# Recognition of a DUF7660 protein by a nanobody

A surface that mixes tyrosines and aliphatic side chains with charged groups poses a double problem: a binder must cover the nonpolar parts without stranding the polar ones away from water. Here that surface belonged to the DUF7660 domain-containing protein of Ornithobacterium rhinotracheale. Every structure and binding outcome below came from computational prediction, not measurement.

Target sequence: MKTDNIYEFAKKVTSKQDFIQFLTFLIDDYKNKNDWVNDTIDLFLDGMMGYIQDSLTDEISWKNLTEIFLAAKVYE

Starting nanobody: QVQLVESGGGSVQAGGSLRLSCVASGDTFSIKTVGWFRQAPGKEREGVAALLIAVELTYYADSVKGRFTVSLDNAKNTVYLQMNSLKPEDTALYYCAASLRARRRIDSPDEYAYWGQGTQVTVSA

Computed backbone of the complex, before any changes:
């Protein structure tokens, strides 16, 4: 079993509680520098904006929000 | 290094279905994006579909939207392209490609560093 499986957890997020747990994992992921490309707040926000622009939906869900935050980490 | 091998090509009549596979080996944990491209004789290679693995963002060319679906089996390091309602115009050599970056313009061949040899798809009337 892989120790930092944030990507697999994110696929299962459906609730507020899942999203809160995801944020806990994302904070730890950042502290451990697990392949962060957008590692300043301005880069993270730009990545988030780019991903949202490419997405098809105008609706927000806990799952969609999780995907946005994960993409913001790396989306160039 | 990453190696990609496509399979599942063949001949089918119009309206039929095929599923292509792209098996990745080597440094597969570093792959961020997989794209499917095709090239018909006398034409430029064009993007067909792509997948940003981490968040499953998908891209489909307008010509295949609604008919083609990309999916991932991470346990097998395999990306699939399910092709339904095939048309003669879908006849081409199909390639999978991989990028170590999650980048915009995921339909551009220039964004991909690793390529398979291709698998032929032929659709007859």
């Amino acid at each position: 079993m892989k120790t930092d499986n944030i990507y697999e957890f994110a696929k299962k997020v459906t609730s507020k509680q899942d999203f809160i747990q995801f944020l806990t994992f994302l904070i730890d992921d950042y502290k451990n520098k697990n392949d962060w490309v957008n590692d300043t707040i301005d880069l993270f926000l730009d990545g988030m904006m780019g991903y949202i622009q490419d997405s098809l939906t105008d609706e927000i869900s806990w799952k969609n929000l999780t995907e946005i935050f994960l993409a913001a980490k790396v989306y160039e | 290094q990453v190696q990609l091998v496509e399979s599942g090509g063949g001949s089918v009549q119009a309206g039929g279905s095929l599923r292509l596979s792209c098996v990745a080996s080597g440094d597969t944990f570093s792959i961020k994006t997989v794209g499917w491209f095709r090239q018909a004789p006398g034409k430029e290679r064009e993007g067909v579909a792509a997948l940003l693995i981490a968040v499953e963002l998908t891209y489909y060319a307008d010509s295949v939207k609604g008919r083609f679906t990309v999916s991932l089996d991470n346990a097998k390091n395999t990306v699939y392209l399910q092709m339904n309602s095939l048309k003669p115009e879908d006849t081409a050599l199909y390639y999978c490609a991989a990028s170590l970056r999650a980048r915009r313009r995921i339909d551009s061949p220039d964004e991909y560093a690793y390529w398979g040899q291709g698998t032929q798809v032929t659709v007859s009337a």

Residues are numbered sequentially along each chain, not by an antibody scheme. Each mutant was made from, and compared with, the incumbent, the best nanobody so far.

## 1. Ile53→Val, Tyr59→Thr, Arg103→Ile, Asp110→Glu

Predicted affinity increased with these changes, and the mutant became the incumbent. Unlike the starting nanobody, it adopted a well-defined pose. Thr59 in CDR2 rested against target Leu56, and Ile103 in CDR3 grazed target Tyr75, while Val53 and Glu110 made no lasting contact. No single change could be credited.

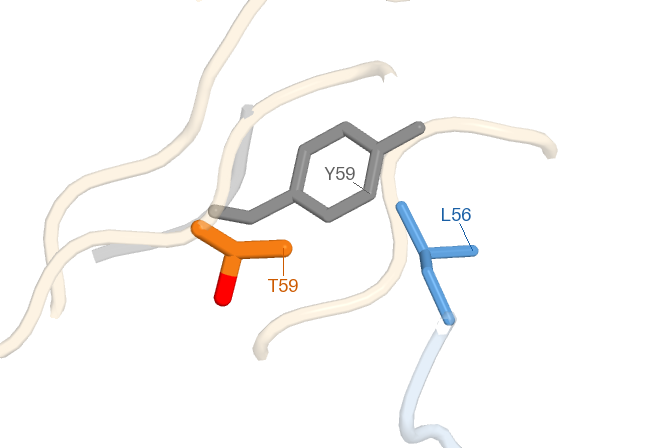
Tyr59→Thr beside target Leu56, with the old binder overlaid on the new pose (old side chain gray, new orange, target residues blue). Here and below, any dashes link polar atoms that lie close in one sampled model; a bond that most other predictions lack is treated as absent in the text.

## 2. Ala102→Ile

This change decreased predicted affinity sharply, leaving no reliable pose. Ala102 had lain against target Val74 while its backbone hydrogen-bonded to Glu76, the target's last residue. A bulky, β-branched side chain probably obstructed that close approach.

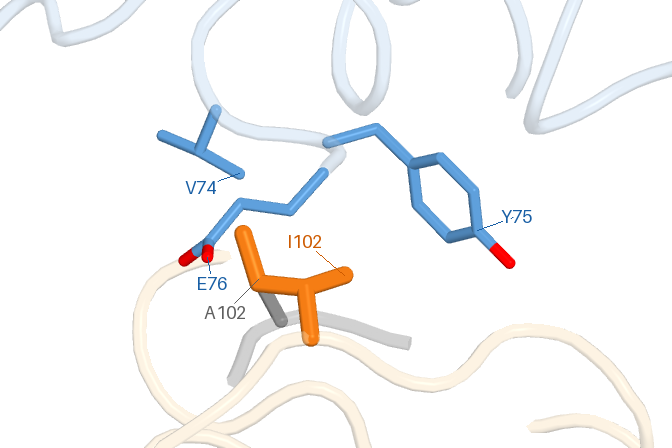
Ala102→Ile overlaid on the earlier pose, beside target Val74, Tyr75 and Glu76.

## 3. Arg104→Lys

Lysine caused a large decrease in predicted affinity, and the nanobody could no longer be placed reliably. Arg104 had contacted target Tyr51, Asp54, Ser55 and Tyr75, hydrogen-bonding to the Tyr51 backbone and, through its own backbone, to Tyr75. Positive charge alone was apparently insufficient.

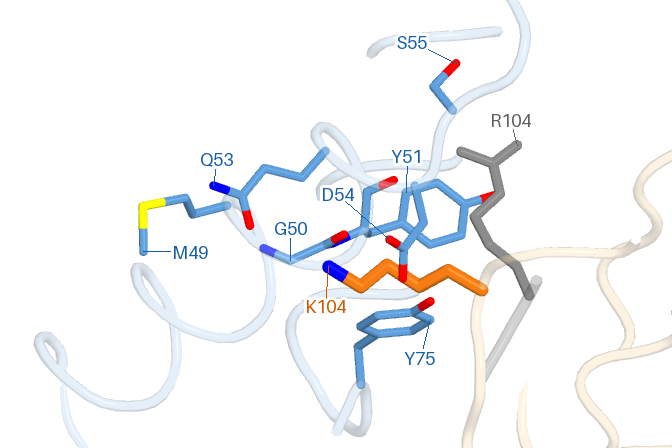
Arg104→Lys overlaid on the earlier pose, near target Tyr51, Asp54, Ser55 and Tyr75.

## 4. Leu57→His, Thr59→Glu, Ala102→Lys, Arg104→Thr

Together these changes greatly decreased predicted affinity, and no convincing pose emerged. All replaced interface residues, including Leu57, which had covered target Tyr51, Glu67, Leu70 and Ala71. New charges beside target Leu56 and Val74 may have contributed.

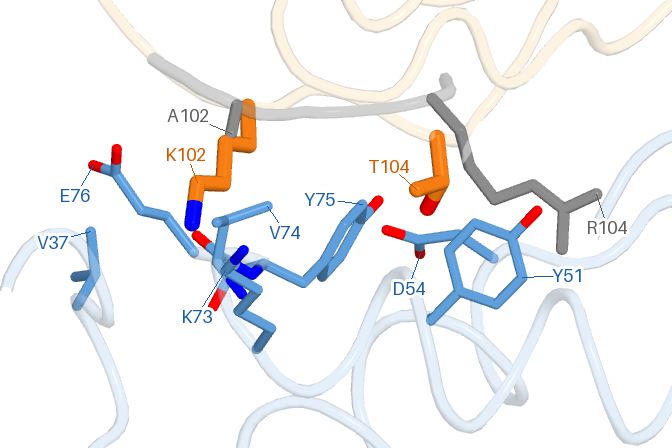
Arg104→Thr and Ala102→Lys overlaid on the earlier pose, near target Tyr51, Val74 and Glu76.

## 5. Arg104→Leu

Leucine greatly increased predicted affinity and was carried forward. It kept the backbone hydrogen bond to target Tyr75 but gave up arginine's other contacts, and binder Lys32 lost its salt bridge to target Glu76. In exchange, binder Leu52 settled against target Val74, and binder Ile103 against Tyr75. A shorter, uncharged side chain may have let the neighboring nonpolar surfaces fit more closely.

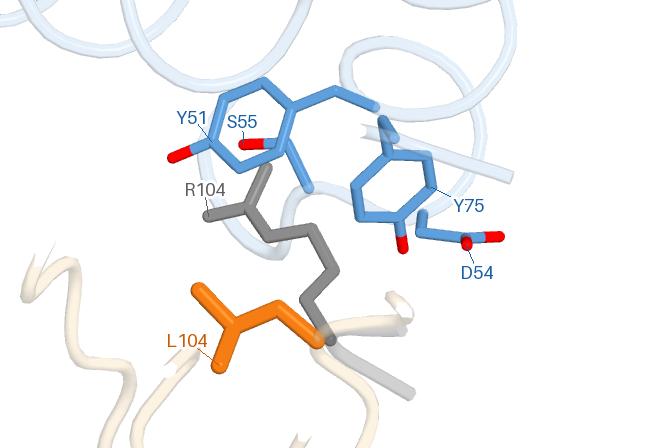
Arg104→Leu beside target Tyr51, Asp54, Ser55 and Tyr75.

## 6. Ala54→Phe, Arg101→Lys, Ala102→Met, Leu104→Val

Predicted affinity decreased steeply for this mutant, whose placement became uncertain. Arg101 had held target Glu76 by a salt bridge and a hydrogen bond, and Ala54 had brushed target Tyr7 and Val74. Altering three CDR3 residues that gripped the target's end plausibly loosened that hold.

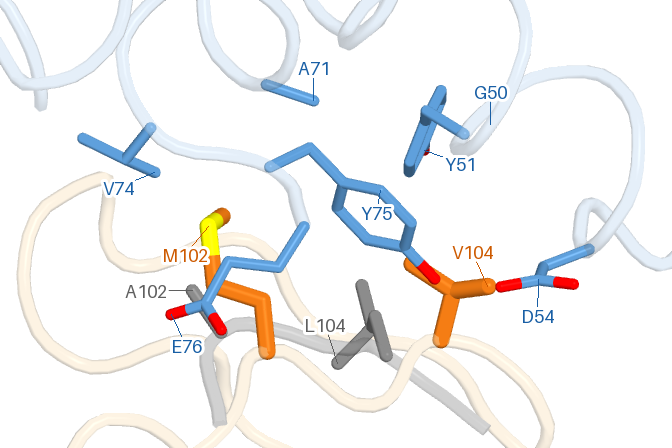
Ala102→Met and Leu104→Val overlaid on the earlier pose, near target Val74, Tyr75 and Glu76.

## 7. Val34→Met, Ile103→Arg, Leu104→Phe, Glu110→Asp

This combination decreased predicted affinity. Arg103 added contact with target Glu76, and Phe104 with target Tyr51 and Ser55, while Met34 and Asp110 stayed outside the interface. Losses elsewhere perhaps outweighed these gains: binder Leu52 left target Val74, binder Arg105 left target Asp54, and binder Arg101 lost its hydrogen bond to the Glu76 backbone.

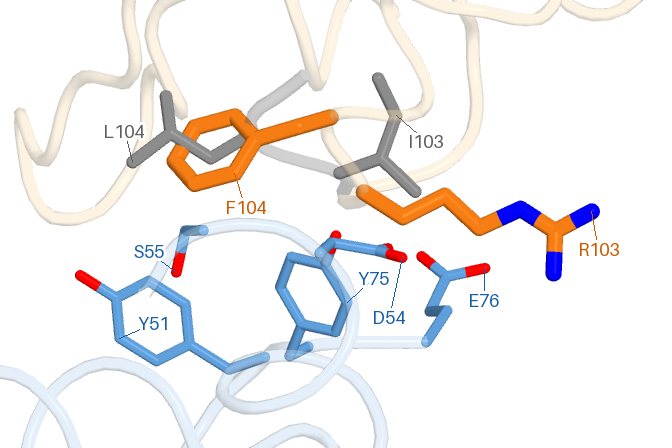
Leu104→Phe and Ile103→Arg beside target Tyr51, Ser55, Tyr75 and Glu76.

## 8. Phe29→Leu, Leu52→Asn, Ala54→Gly, Ala102→Arg

A large decrease in predicted affinity followed, with no dependable pose. Binder Leu52 and Ala102 had both touched target Val74, so a polar amide and a long cation probably suited that nonpolar neighbor poorly. Their effects could not be separated from those of the other changes.

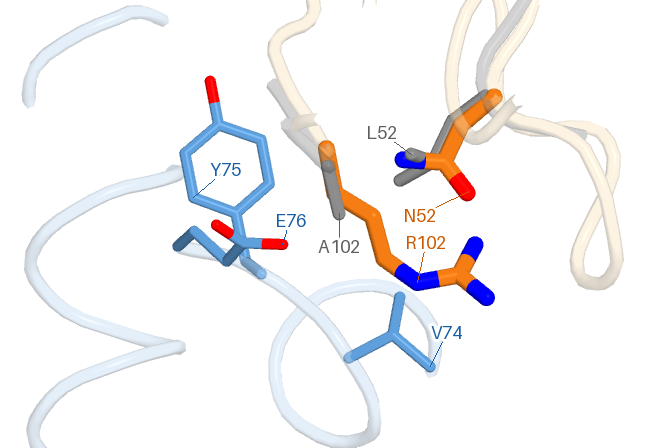
Ala102→Arg and Leu52→Asn overlaid on the earlier pose, beside target Val74, Tyr75 and Glu76.

## 9. Phe29→Ser, Glu56→Gly, Leu57→Asn, Ser99→Leu

This set increased predicted affinity, and all four changes were kept. Leu57 had lain against target Glu67, Leu70 and Ala71; Asn57 instead met target Tyr51 and hydrogen-bonded to it and to the Glu67 backbone. An amide, able to both donate and accept, may suit this partly polar patch, although it was not tested alone.

Gly56 gave up a salt bridge to target Lys11, and Ser29 and Leu99 made no persistent contact. Binder Ile103 and Leu104 gained packing with target Glu76 and Tyr75, respectively, while binder Leu52 left target Val74 and binder Arg101 lost its bond to the Glu76 backbone.

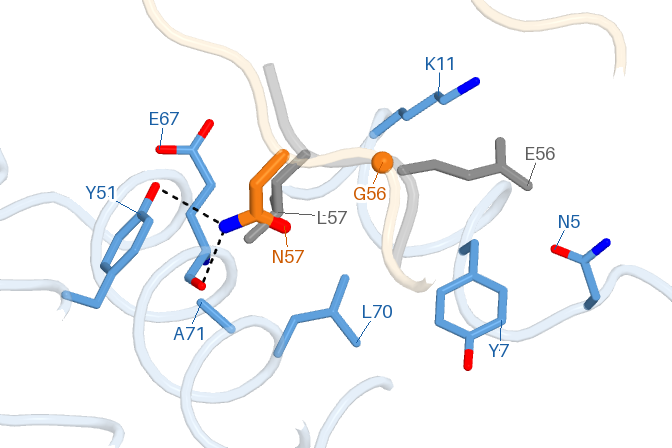
Leu57→Asn and Glu56→Gly near target Lys11, Tyr51, Glu67 and Leu70.

## 10. Val55→Ile

Isoleucine decreased predicted affinity greatly. It retained valine's contacts with target Tyr7, Leu70 and Val74 and added Ala71, so the contacts did not explain the result. The space may simply have fitted valine better.

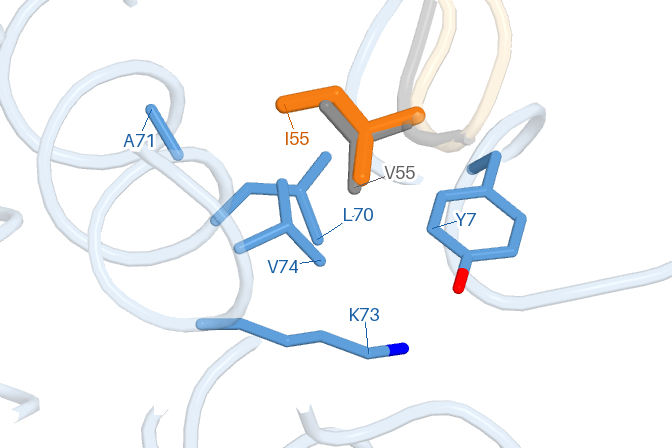
Val55→Ile among target Tyr7, Leu70, Ala71 and Val74.

## 11. Leu52→Asp, Val55→Phe, Asn57→Phe, Arg105→Ser

Predicted affinity decreased sharply, and the pose shifted. Asp52 lost contact with target Tyr75, Phe55 traded target Val74 for Lys11 and Glu67, and Phe57 could not reproduce asparagine's hydrogen bonds. Ser105 hydrogen-bonded to target Glu76 instead of touching Asp54. The new contacts apparently compensated poorly.

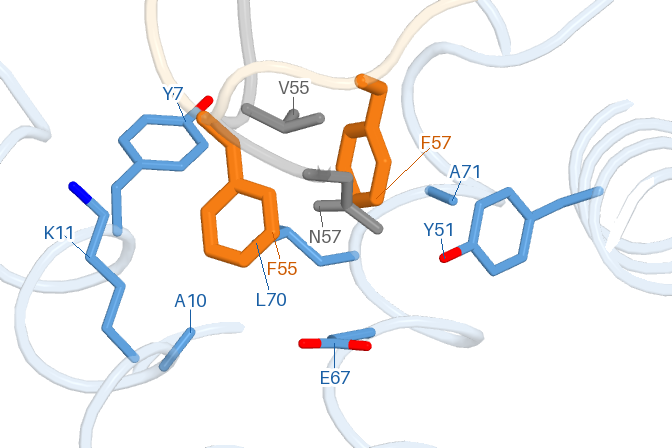
Val55→Phe and Asn57→Phe near target Tyr7, Tyr51, Glu67 and Leu70.

## 12. Leu52→Trp, Ala54→Val, Val55→Trp, Ala102→Tyr

These changes brought a steep decrease in predicted affinity and left no credible pose. Each enlarged a side chain near target Val74 or Tyr75, making crowding a likely cause.

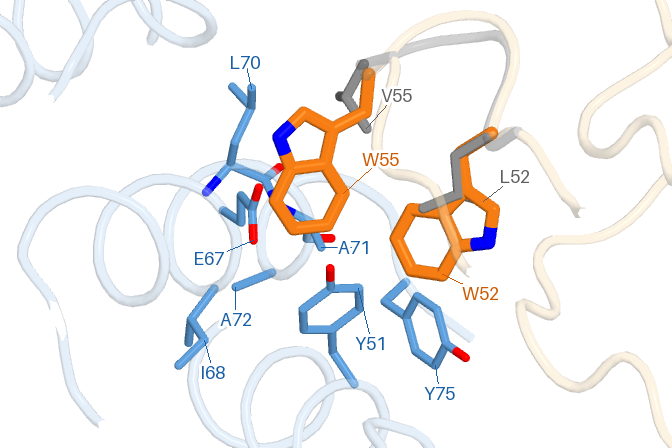
Val55→Trp and Leu52→Trp overlaid on the earlier pose, near target Tyr51, Leu70 and Tyr75.

## 13. Ala102→Leu

With leucine here, predicted affinity decreased. Alanine's contacts with target Val74 and Glu76 survived, and binder Ile106 reached target Leu56, but binder Leu104 no longer nestled against target Tyr75. Extra bulk may have displaced the loop. Lacking a β-branch, leucine seemed less disruptive than isoleucine, though their backgrounds differed.

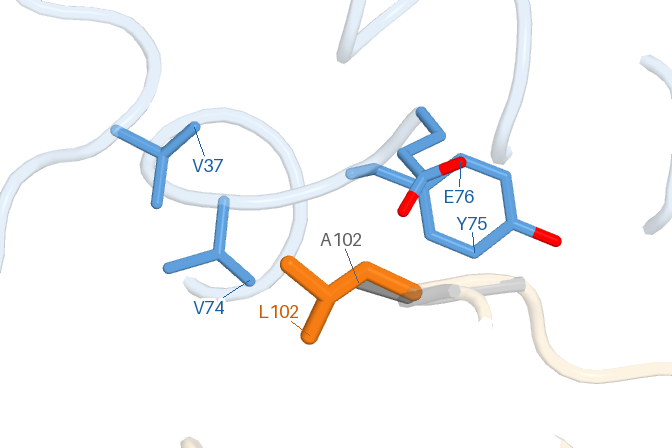
Ala102→Leu beside target Val74, Tyr75 and Glu76.

## 14. Arg105→Leu

This change greatly decreased predicted affinity. Arginine had rested against target Asp54, plausibly helped by their opposite charges, whereas leucine found no stable partner. The disturbance reached CDR2: Val55 exchanged target Tyr7 and Val74 for Tyr51 and Ala71, and binder Asn57 lost its hydrogen bond to target Glu67.

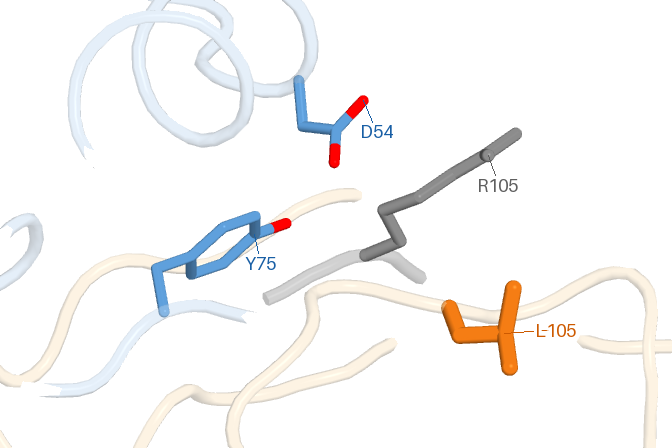
Arg105→Leu near target Asp54 and Tyr75.

## 15. Leu104→Phe

Phenylalanine produced a large decrease in predicted affinity. It kept hold of target Tyr75 and reached Tyr51 and Asp54, but target Glu76 lost its salt bridge to binder Arg101, along with packing and a hydrogen bond from binder Ala102. Accommodating the ring apparently compromised the neighboring anchor.

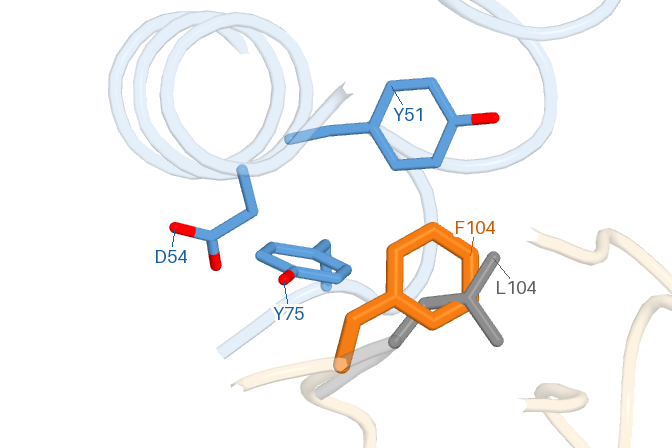
Leu104→Phe beside target Tyr51, Asp54 and Tyr75.

## 16. Leu104→Arg

Restoring arginine decreased predicted affinity severely, and the pose became unreliable. Leucine had lain against target Tyr75, and the result, consistent with mutant 5, suggested a preference for a medium-sized aliphatic side chain.

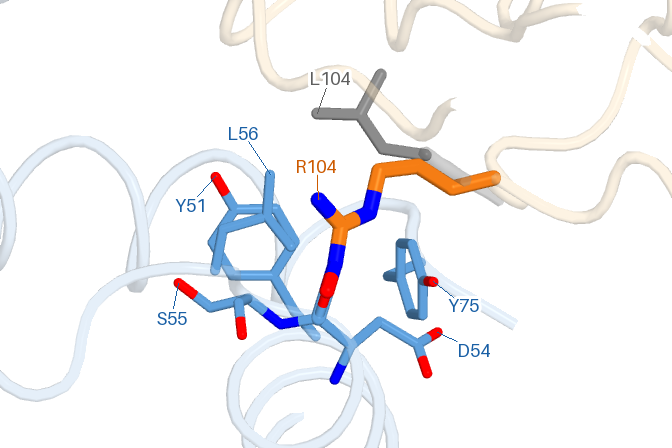
Leu104→Arg overlaid on the earlier pose, near target Tyr51, Asp54 and Tyr75.

## 17. Val55→Tyr

Predicted affinity decreased greatly with tyrosine. It kept valine's partners and hydrogen-bonded to target Lys73, and binder Arg101 regained its bond to the target Glu76 backbone. However, binder Asn57 lost its bond to target Glu67, and binder Ala102 its packing against Glu76. Added bulk may have unsettled both loops.

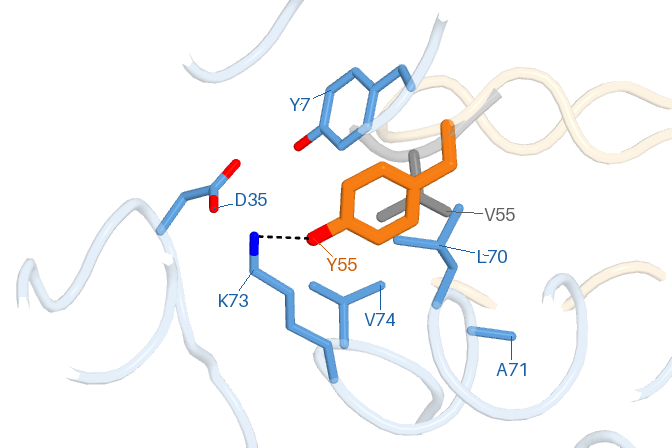
Val55→Tyr among target Tyr7, Leu70, Lys73 and Val74.

## What this target wants from a binder

The best design was mutant 9, which also carried the changes from mutants 1 and 5. Its predicted affinity was far above that of the start, and its modelled interface was well defined.

Final sequence: QVQLVESGGGSVQAGGSLRLSCVASGDTSSIKTVGWFRQAPGKEREGVAALLVAVGNTTYADSVKGRFTVSLDNAKNTVYLQMNSLKPEDTALYYCAALLRAILRIDSPEEYAYWGQGTQVTVSA

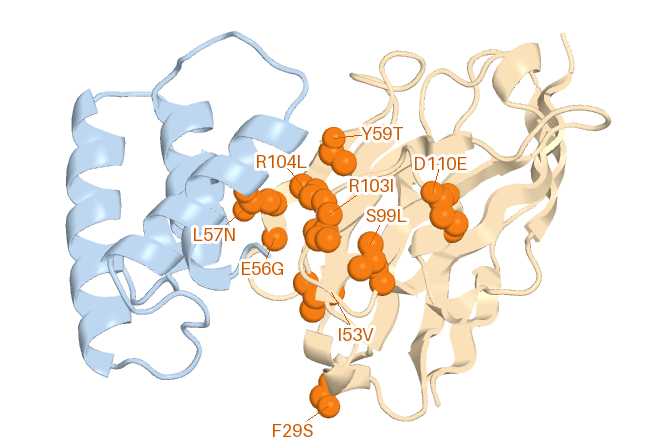
The final complex, with the target pale blue, the binder pale orange and side chains that differ from the start as orange spheres.

The predictions favored a CDR3 that gripped the end of the target chain. Arg101 supplied a positive charge for target Glu76, small Ala102 offered its backbone to the same residue, and Ile103 lay against it. Aliphatic Leu104 met target Tyr75, and Arg105 was preferred to leucine beside target Asp54. In CDR2, they favored nonpolar Leu52 against target Tyr75, compact Val55 among target Tyr7, Leu70 and Val74, and the Asn57 amide between target Tyr51 and Glu67. Single changes supported the choices at binder positions 55, 102, 104 and 105; the rest were inferred from combined changes and contacts.

The predictions disfavored enlarging binder residue 55 or 102 and placing an aromatic or cationic side chain at 104. Larger residues often gained contacts locally while the rest of the interface lost them.